Review of nanobody mutations against a STAS domain-containing protein

The target was a STAS domain-containing protein from Gluconobacter, possibly one domain of it.

Target sequence: MDVLVLPEMLDTGYAVPFSELLKNEDKGFCLDGSHVARVGGLCFQLMVSAYRTAQQQNASFEIRNASDAMRESLRIMGGDFLLTAGEKA

Starting nanobody, numbered sequentially along the chain: QVQLVESGGGMVQPGGSLRLSCAASGFTVEYYVMSWVRRAPGKGPEWVSSIDVAGGQILYADSVKGRFTISRDNAKNTLYLQMNSLKPEDTALYYCAKSKTARNIGNADWGQGTQVTVSS

Predicted starting complex, target first:
């Protein structure tokens, strides 16, 4: 499973590239959040969409190495489930 | 429209140096894994180097470690390969490539290539 390394700013400028990088894969999603400093609403929605796609395909969704900033942003947005989805390896 | 235009190739003697550039348009190089791949005469493609998103992870093929340096200038949307201590076996058509990850360059978008020839 290839790991997609996320940029520092998951803002509106990243949304289109992010949607392309998250195109359907049978093998699930693995994101590295170690550099993330900010999560915008569009990129949050894209991660939620990827999570739902993985569930429907019985594939995994995982965020690895989430920074403190990423964890805080996701908690505020109601997205804690994205952080715990892959903890059962 | 995604475009990758390589330049900076040429003929150089063994031990010489060249700097390759890859001007990108239609996408932002900062958001993708960017790689250099070369194709020597009579051989298939050989991965040379990759630079990851955020610039934190840089990888080199063993054959070029210590001699080549990959970099990018996000303001110019341009990828570079500094090639020092060139050897005849470095002779190849050099391409830059845009991919999702460092491991899956087979599905990359590619440029037209720039020829590097190392010969006496």

Every structure and effect described here was computed, and none was confirmed by experiment.

The first candidate, p.Tyr31Thr with p.Tyr32Asp in the binder's CDR1, ranked lower than the starting design. Two aromatic rings gave way to small polar side chains, but neither design could be placed reliably on the target, so contacts offered no explanation.

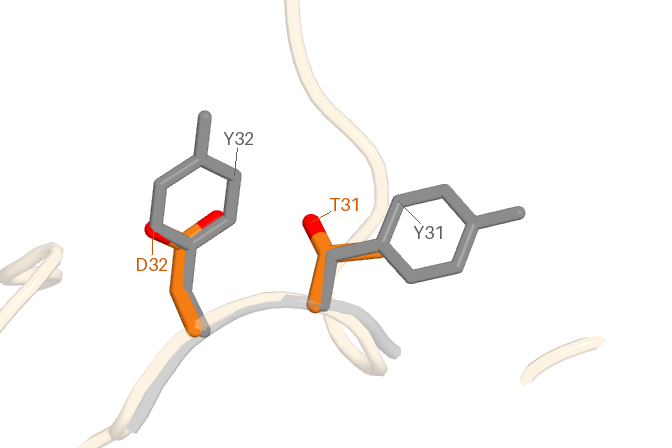
Close-up of p.Tyr31Thr and p.Tyr32Asp, old binder overlaid on the new pose, with old side chains gray, new ones orange and no target residue (otherwise blue) near enough to draw. In every panel, a dashed line is a polar contact in that particular model; only those that persist from model to model count as bonds in the text.

Combining p.Asp52Glu in CDR2 with p.Thr101Tyr in CDR3 gave a predicted gain and became the running best. A defined binding mode emerged: Tyr101 lay against the target's loop residues Asp2, Val3 and Leu4 and hydrogen-bonded to its Glu25, while Glu52 grazed target Val5. A broad ring with a polar tip plausibly suited this partly greasy, partly acidic surface, although neither mutation was tested alone.

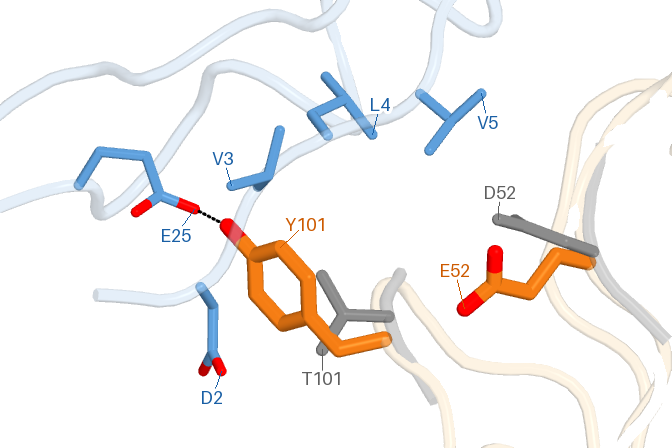
The p.Thr101Tyr and p.Asp52Glu mutations beside target Asp2, Val3, Leu4, Val5 and Glu25.

Next, p.Val53His with p.Tyr101Thr was predicted to destabilize the complex greatly. The binder's Val53 had rested on target Val5 and Pro7, a nonpolar patch probably ill suited to histidine, and threonine lacked the reach of Tyr101. No dependable pose remained, and either change could have been responsible.

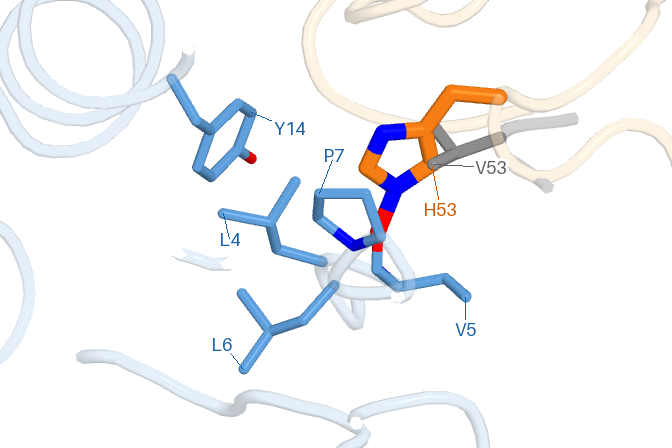
The p.Val53His mutation near target Leu4, Val5, Leu6, Pro7 and Tyr14.

The pair p.Tyr32Trp and p.Tyr101Phe ranked far lower. Binder Tyr32 had leaned on the target's helical Pro17 and Leu21 and hydrogen-bonded to its Glu20. Both positions stayed aromatic, yet the placement became uncertain, perhaps because tryptophan was too bulky or because phenylalanine lacked the hydroxyl to bond with target Glu25.

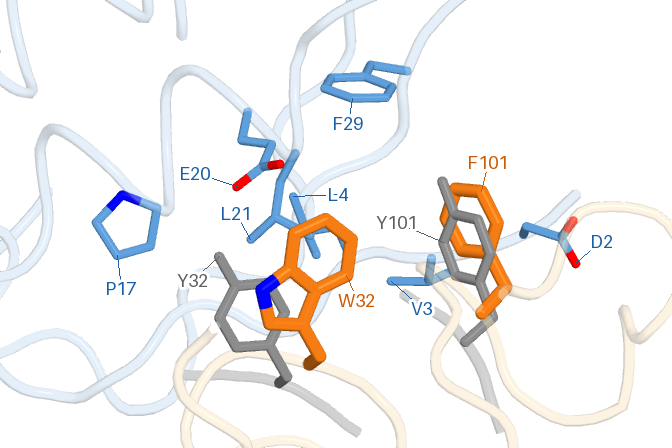
The p.Tyr101Phe and p.Tyr32Trp mutations with target Asp2 to Leu4, Pro17, Glu20 and Leu21.

In CDR2, p.Val53Trp with p.Ala54Ser produced a large predicted loss. Ala54 had only brushed target His35, whereas Val53 had sat directly on target Val5 and Pro7. An oversized indole was therefore the likelier cause, though there was no trustworthy pose to check this against.

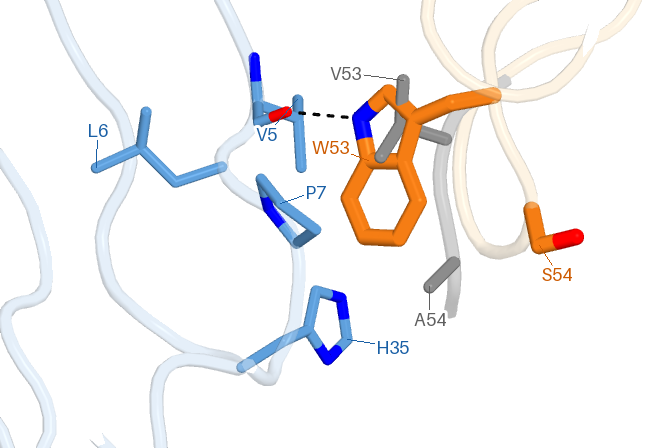
The p.Val53Trp and p.Ala54Ser mutations alongside target Val5, Leu6, Pro7 and His35.

A candidate carrying p.Tyr31Asp and p.Gly55Asn was predicted to bind much more weakly. Tyr31 had covered target Pro7 and the helical Gly13, Tyr14 and Pro17, and the backbone of Gly55 had hydrogen-bonded to target His35. The binding mode was no longer clear; a short, charged aspartate probably made a poor substitute for a ring on that largely nonpolar surface.

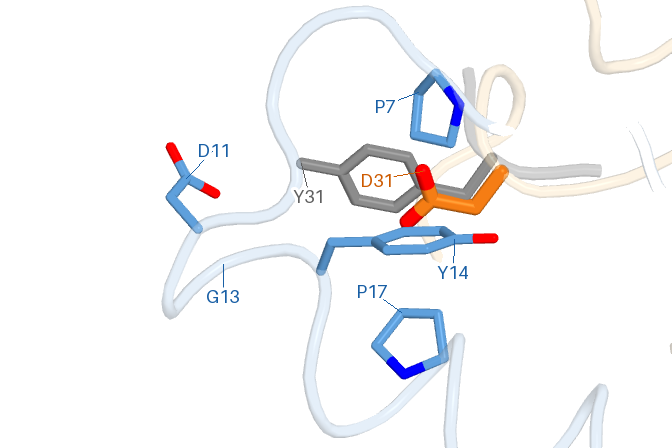
The p.Tyr31Asp mutation, overlaid on the earlier pose, with target Pro7, Gly13, Tyr14 and Pro17.

With p.Ala54Thr and p.Gly55Glu, the ranking was essentially unchanged, and neither was kept. Thr54 met target Pro7 and His35 and hydrogen-bonded to the histidine, while Glu55 lost the glycine's backbone bond and found no lasting partner. The two effects may have cancelled.

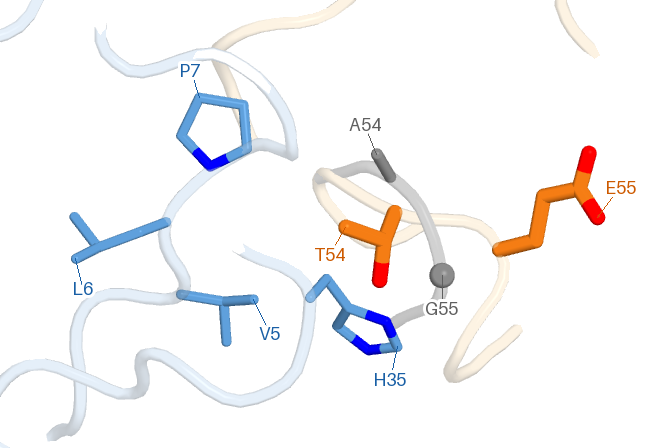
The p.Ala54Thr and p.Gly55Glu mutations near target Val5, Leu6, Pro7 and His35.

The combination of p.Tyr32Ser and p.Glu52Ile underperformed severely in silico. Glu52 had only skimmed target Val5, while Tyr32 had engaged target Pro17, Glu20 and Leu21. Removing the ring seemed the more probable cause, but the candidate could not be positioned with confidence, and isoleucine may have contributed.

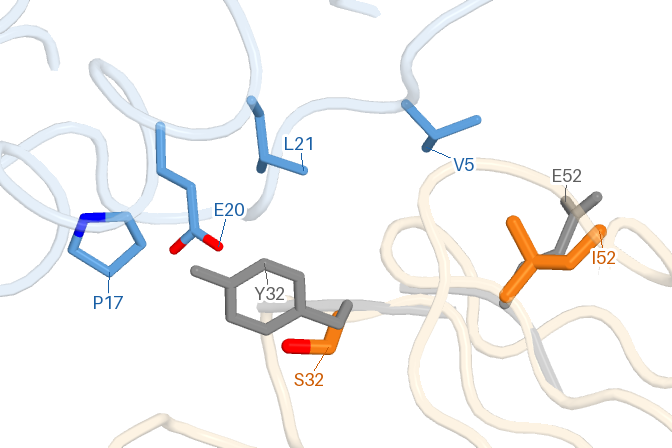
The p.Tyr32Ser and p.Glu52Ile mutations, superimposed on the earlier pose, with target Val5, Pro17, Glu20 and Leu21.

Pairing p.Gln57Ser with p.Tyr101Thr brought a predicted loss. Gln57 had made no persistent contact, so the unsettled pose that followed more likely reflected taking the tyrosine away from target Asp2, Val3, Leu4 and Glu25.

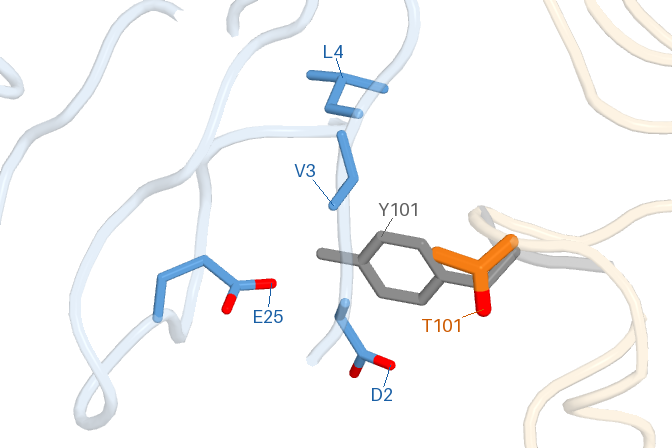
The p.Tyr101Thr mutation beside target Asp2, Val3, Leu4 and Glu25.

Together, p.Tyr31Pro and p.Tyr32Met ranked far below the running best. Both rings that had lain along the target helix were gone, and no convincing pose was found. Proline may also have distorted CDR1, while methionine offered neither a flat face nor a hydroxyl.

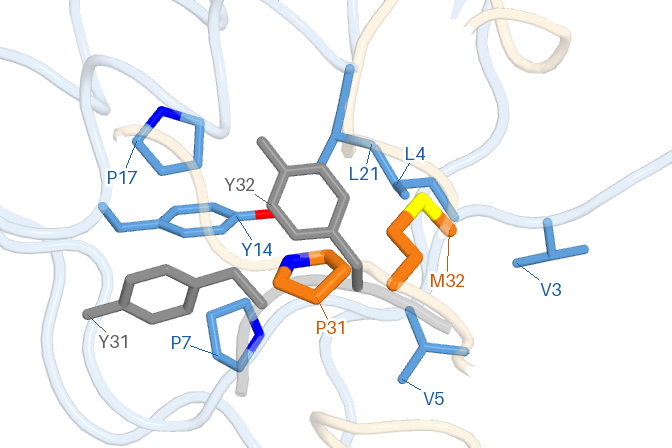
The p.Tyr31Pro and p.Tyr32Met mutations, laid onto the earlier pose, with target residues including Pro7, Tyr14, Pro17 and Leu21.

A large predicted loss followed p.Tyr32Ser with p.Tyr101Arg. Arginine could in principle have paired with the target's Asp2 or Glu25, but no reliable arrangement appeared. Positive charge apparently could not make up for losing both rings, one from the target's helix and one from its Asp2 to Leu4 stretch.

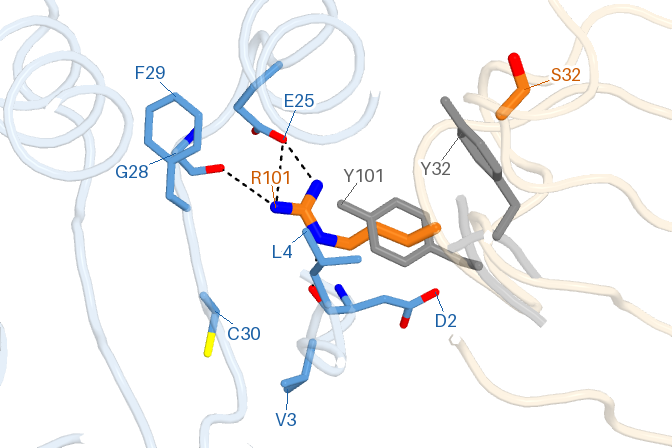
The p.Tyr101Arg and p.Tyr32Ser mutations with target residues including Asp2, Val3, Leu4 and Glu25.

The candidate with p.Glu30Arg and p.Gly56Asp outperformed the running best in silico and replaced it. Neither new side chain held a steady contact; previously Glu30 had none and Gly56 had just grazed target His35. Binder Ala54 now settled against His35, but Tyr31 left target Pro7, and the hydrogen bonds from Gly55 to target His35 and Tyr101 to target Glu25 disappeared. These contacts did not explain the gain.

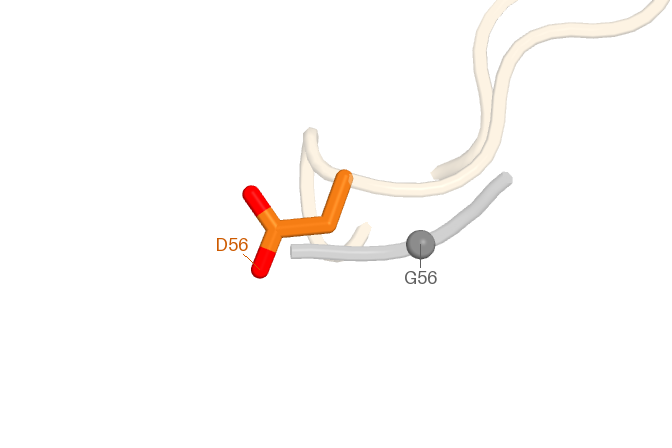
The p.Gly56Asp mutation, old binder overlaid on the new pose, with no target residue close enough to draw.

Introducing p.Tyr32Phe and p.Asn104Ser made no appreciable difference to the ranking, and the running best stood. Phe32 stayed on target Pro17 and Leu21 without the bond to Glu20, and Ser104 lost the bond Asn104 had made to target Asp2. Both hydrogen bonds thus looked dispensable, suggesting that the ring mattered most at position 32.

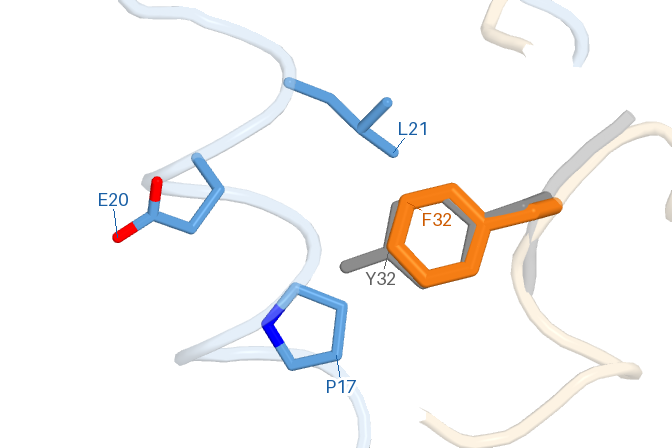
The p.Tyr32Phe mutation next to target Pro17, Glu20 and Leu21.

Two reversions, p.Arg30Glu and p.Tyr101Thr, were predicted to destabilize the complex markedly. Arg30 had no regular partner, whereas Tyr101 had covered target Asp2, Val3 and Leu4. The pose again became indeterminate, pointing toward the missing ring, though the charge reversal could also have mattered near this acidic site.

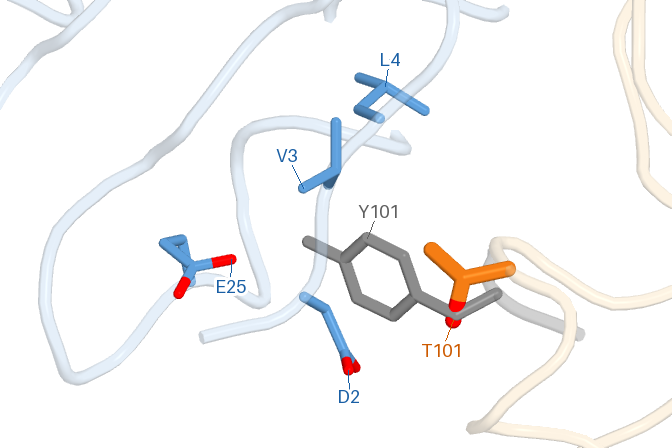
Binder position 101 in p.Tyr101Thr, with target Asp2, Val3, Leu4 and Glu25.

With p.Val29Phe and p.Val53Ile, the nanobody was predicted to bind more tightly, and both were carried forward. Val53 had by then been touching only target Pro7; Ile53 spanned both Val5 and Pro7, consistent with one extra carbon filling that nonpolar patch. Position 29 made no stable contact before or after, but might have influenced the shape of CDR1. Elsewhere, Tyr31 regained target Pro7, Glu52 closed onto target Val5 and Asp56 hydrogen-bonded to target His35, while Tyr32 and Ala54 drew away from target Pro17 and His35, respectively.

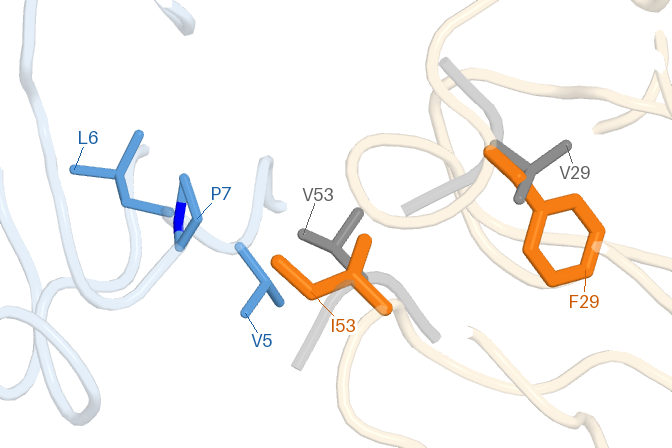
The p.Val53Ile and p.Val29Phe mutations, shown with target Val5, Leu6 and Pro7.

The candidate bearing p.Tyr32Met and p.Tyr101Asn ranked much lower. Tyr32 had rested on target Leu21, and Tyr101 on target Asp2 to Leu4 and Glu25, its hydrogen bond to the latter restored. No credible pose survived, suggesting that a flexible chain and a small amide could not jointly replace the rings.

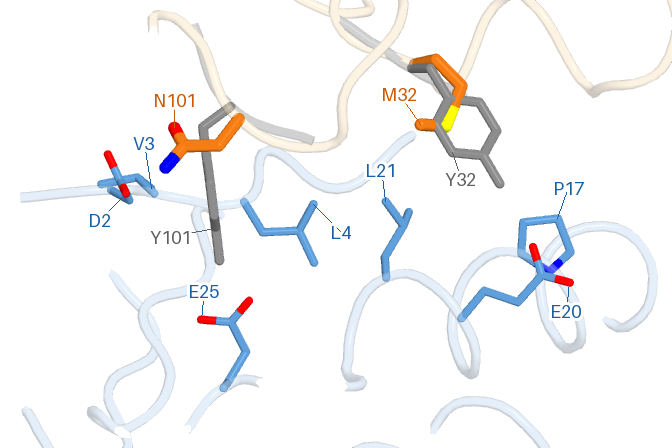
The p.Tyr101Asn and p.Tyr32Met mutations, overlaid on the earlier pose, with target Asp2 to Leu4, Pro17, Glu20, Leu21 and Glu25.

In CDR1, p.Tyr31Val with p.Tyr32Gln gave a steep predicted loss. The tyrosines had covered target Pro7, Gly13, Tyr14, Pro17 and Leu21, and without them the placement was unresolved. Valine was probably too short for that surface, and glutamine a poor partner for leucine.

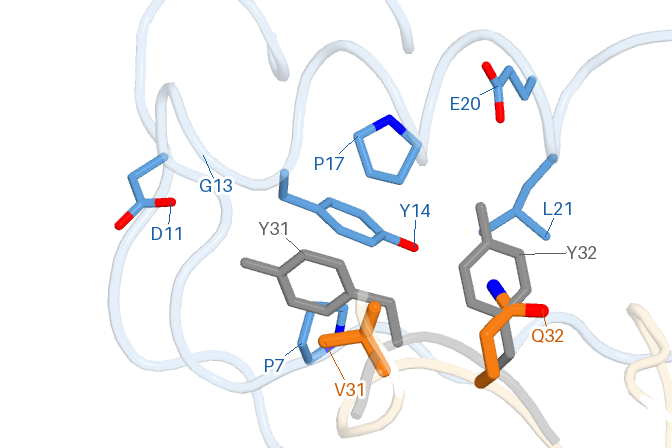
The p.Tyr31Val and p.Tyr32Gln mutations, superimposed on the earlier pose, with target residues including Pro7, Tyr14, Pro17 and Leu21.

The pair p.Asp56Gly and p.Tyr101Thr underperformed heavily in silico. Here a pose persisted, in which Thr101 touched and hydrogen-bonded to target Asp2 but missed Val3, Leu4 and Glu25. Gly56 lost the bond to target His35, Glu52 left target Val5, and binder Lys100 lost its bond to the backbone of target Leu21. A new contact between Ile53 and target Leu6 evidently did not compensate.

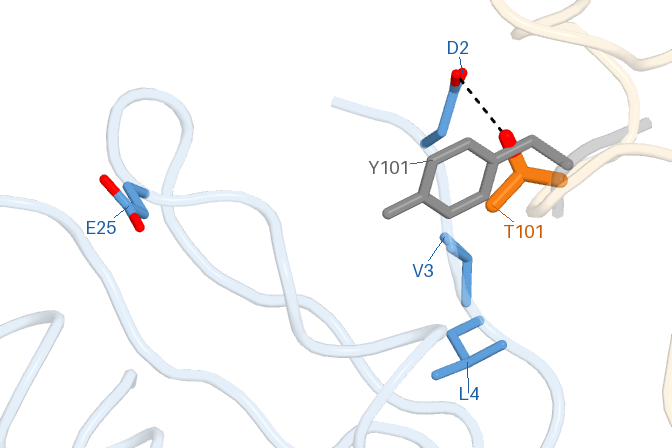
Target Asp2, Val3, Leu4 and Glu25 around the binder's p.Tyr101Thr mutation.

The best design overall carried p.Val29Phe, p.Glu30Arg, p.Asp52Glu, p.Val53Ile, p.Gly56Asp and p.Thr101Tyr. It ranked far higher than the start, with a moderately confident predicted interface.

Final sequence: QVQLVESGGGMVQPGGSLRLSCAASGFTFRYYVMSWVRRAPGKGPEWVSSIEIAGDQILYADSVKGRFTISRDNAKNTLYLQMNSLKPEDTALYYCAKSKYARNIGNADWGQGTQVTVSS

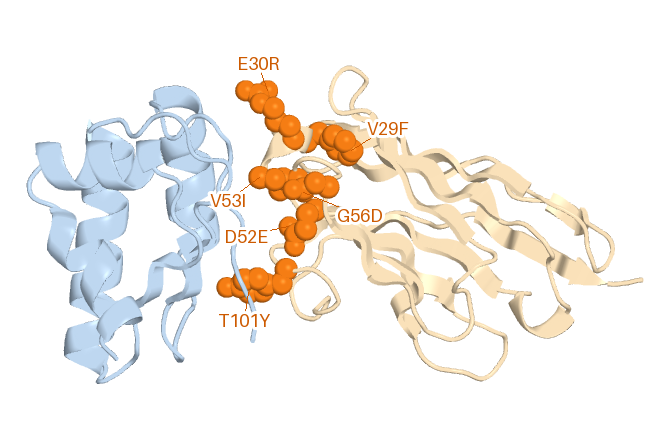
The whole final complex, target pale blue and binder pale orange, with side chains that differ from the start as orange spheres.

Because mutations always came in pairs, preferences at single positions remained inferences. In CDR3, the predictions favored tyrosine at 101, covering target Asp2 to Leu4 and reaching Glu25. Beside it, Lys100, which was never varied, formed a salt bridge with target Glu25 and hydrogen bonds to the backbone of target Leu21 and Lys23. In CDR1 they favored rings against the target helix: tyrosine at 31, and tyrosine or phenylalanine at 32. In CDR2 they favored a medium-sized, branched hydrophobic residue at 53 on target Val5 and Pro7, accompanied by Glu52 on that valine and Asp56 bonded to target His35. The hydrogen bonds from binder positions 32 and 104 appeared optional.

The predictions disfavored every candidate that replaced Tyr101, removed a ring at 31 or 32, enlarged 32 to tryptophan, or put histidine or tryptophan at 53. On the whole, they favored well-fitted aromatic and aliphatic packing on this target over small polar side chains in the same places.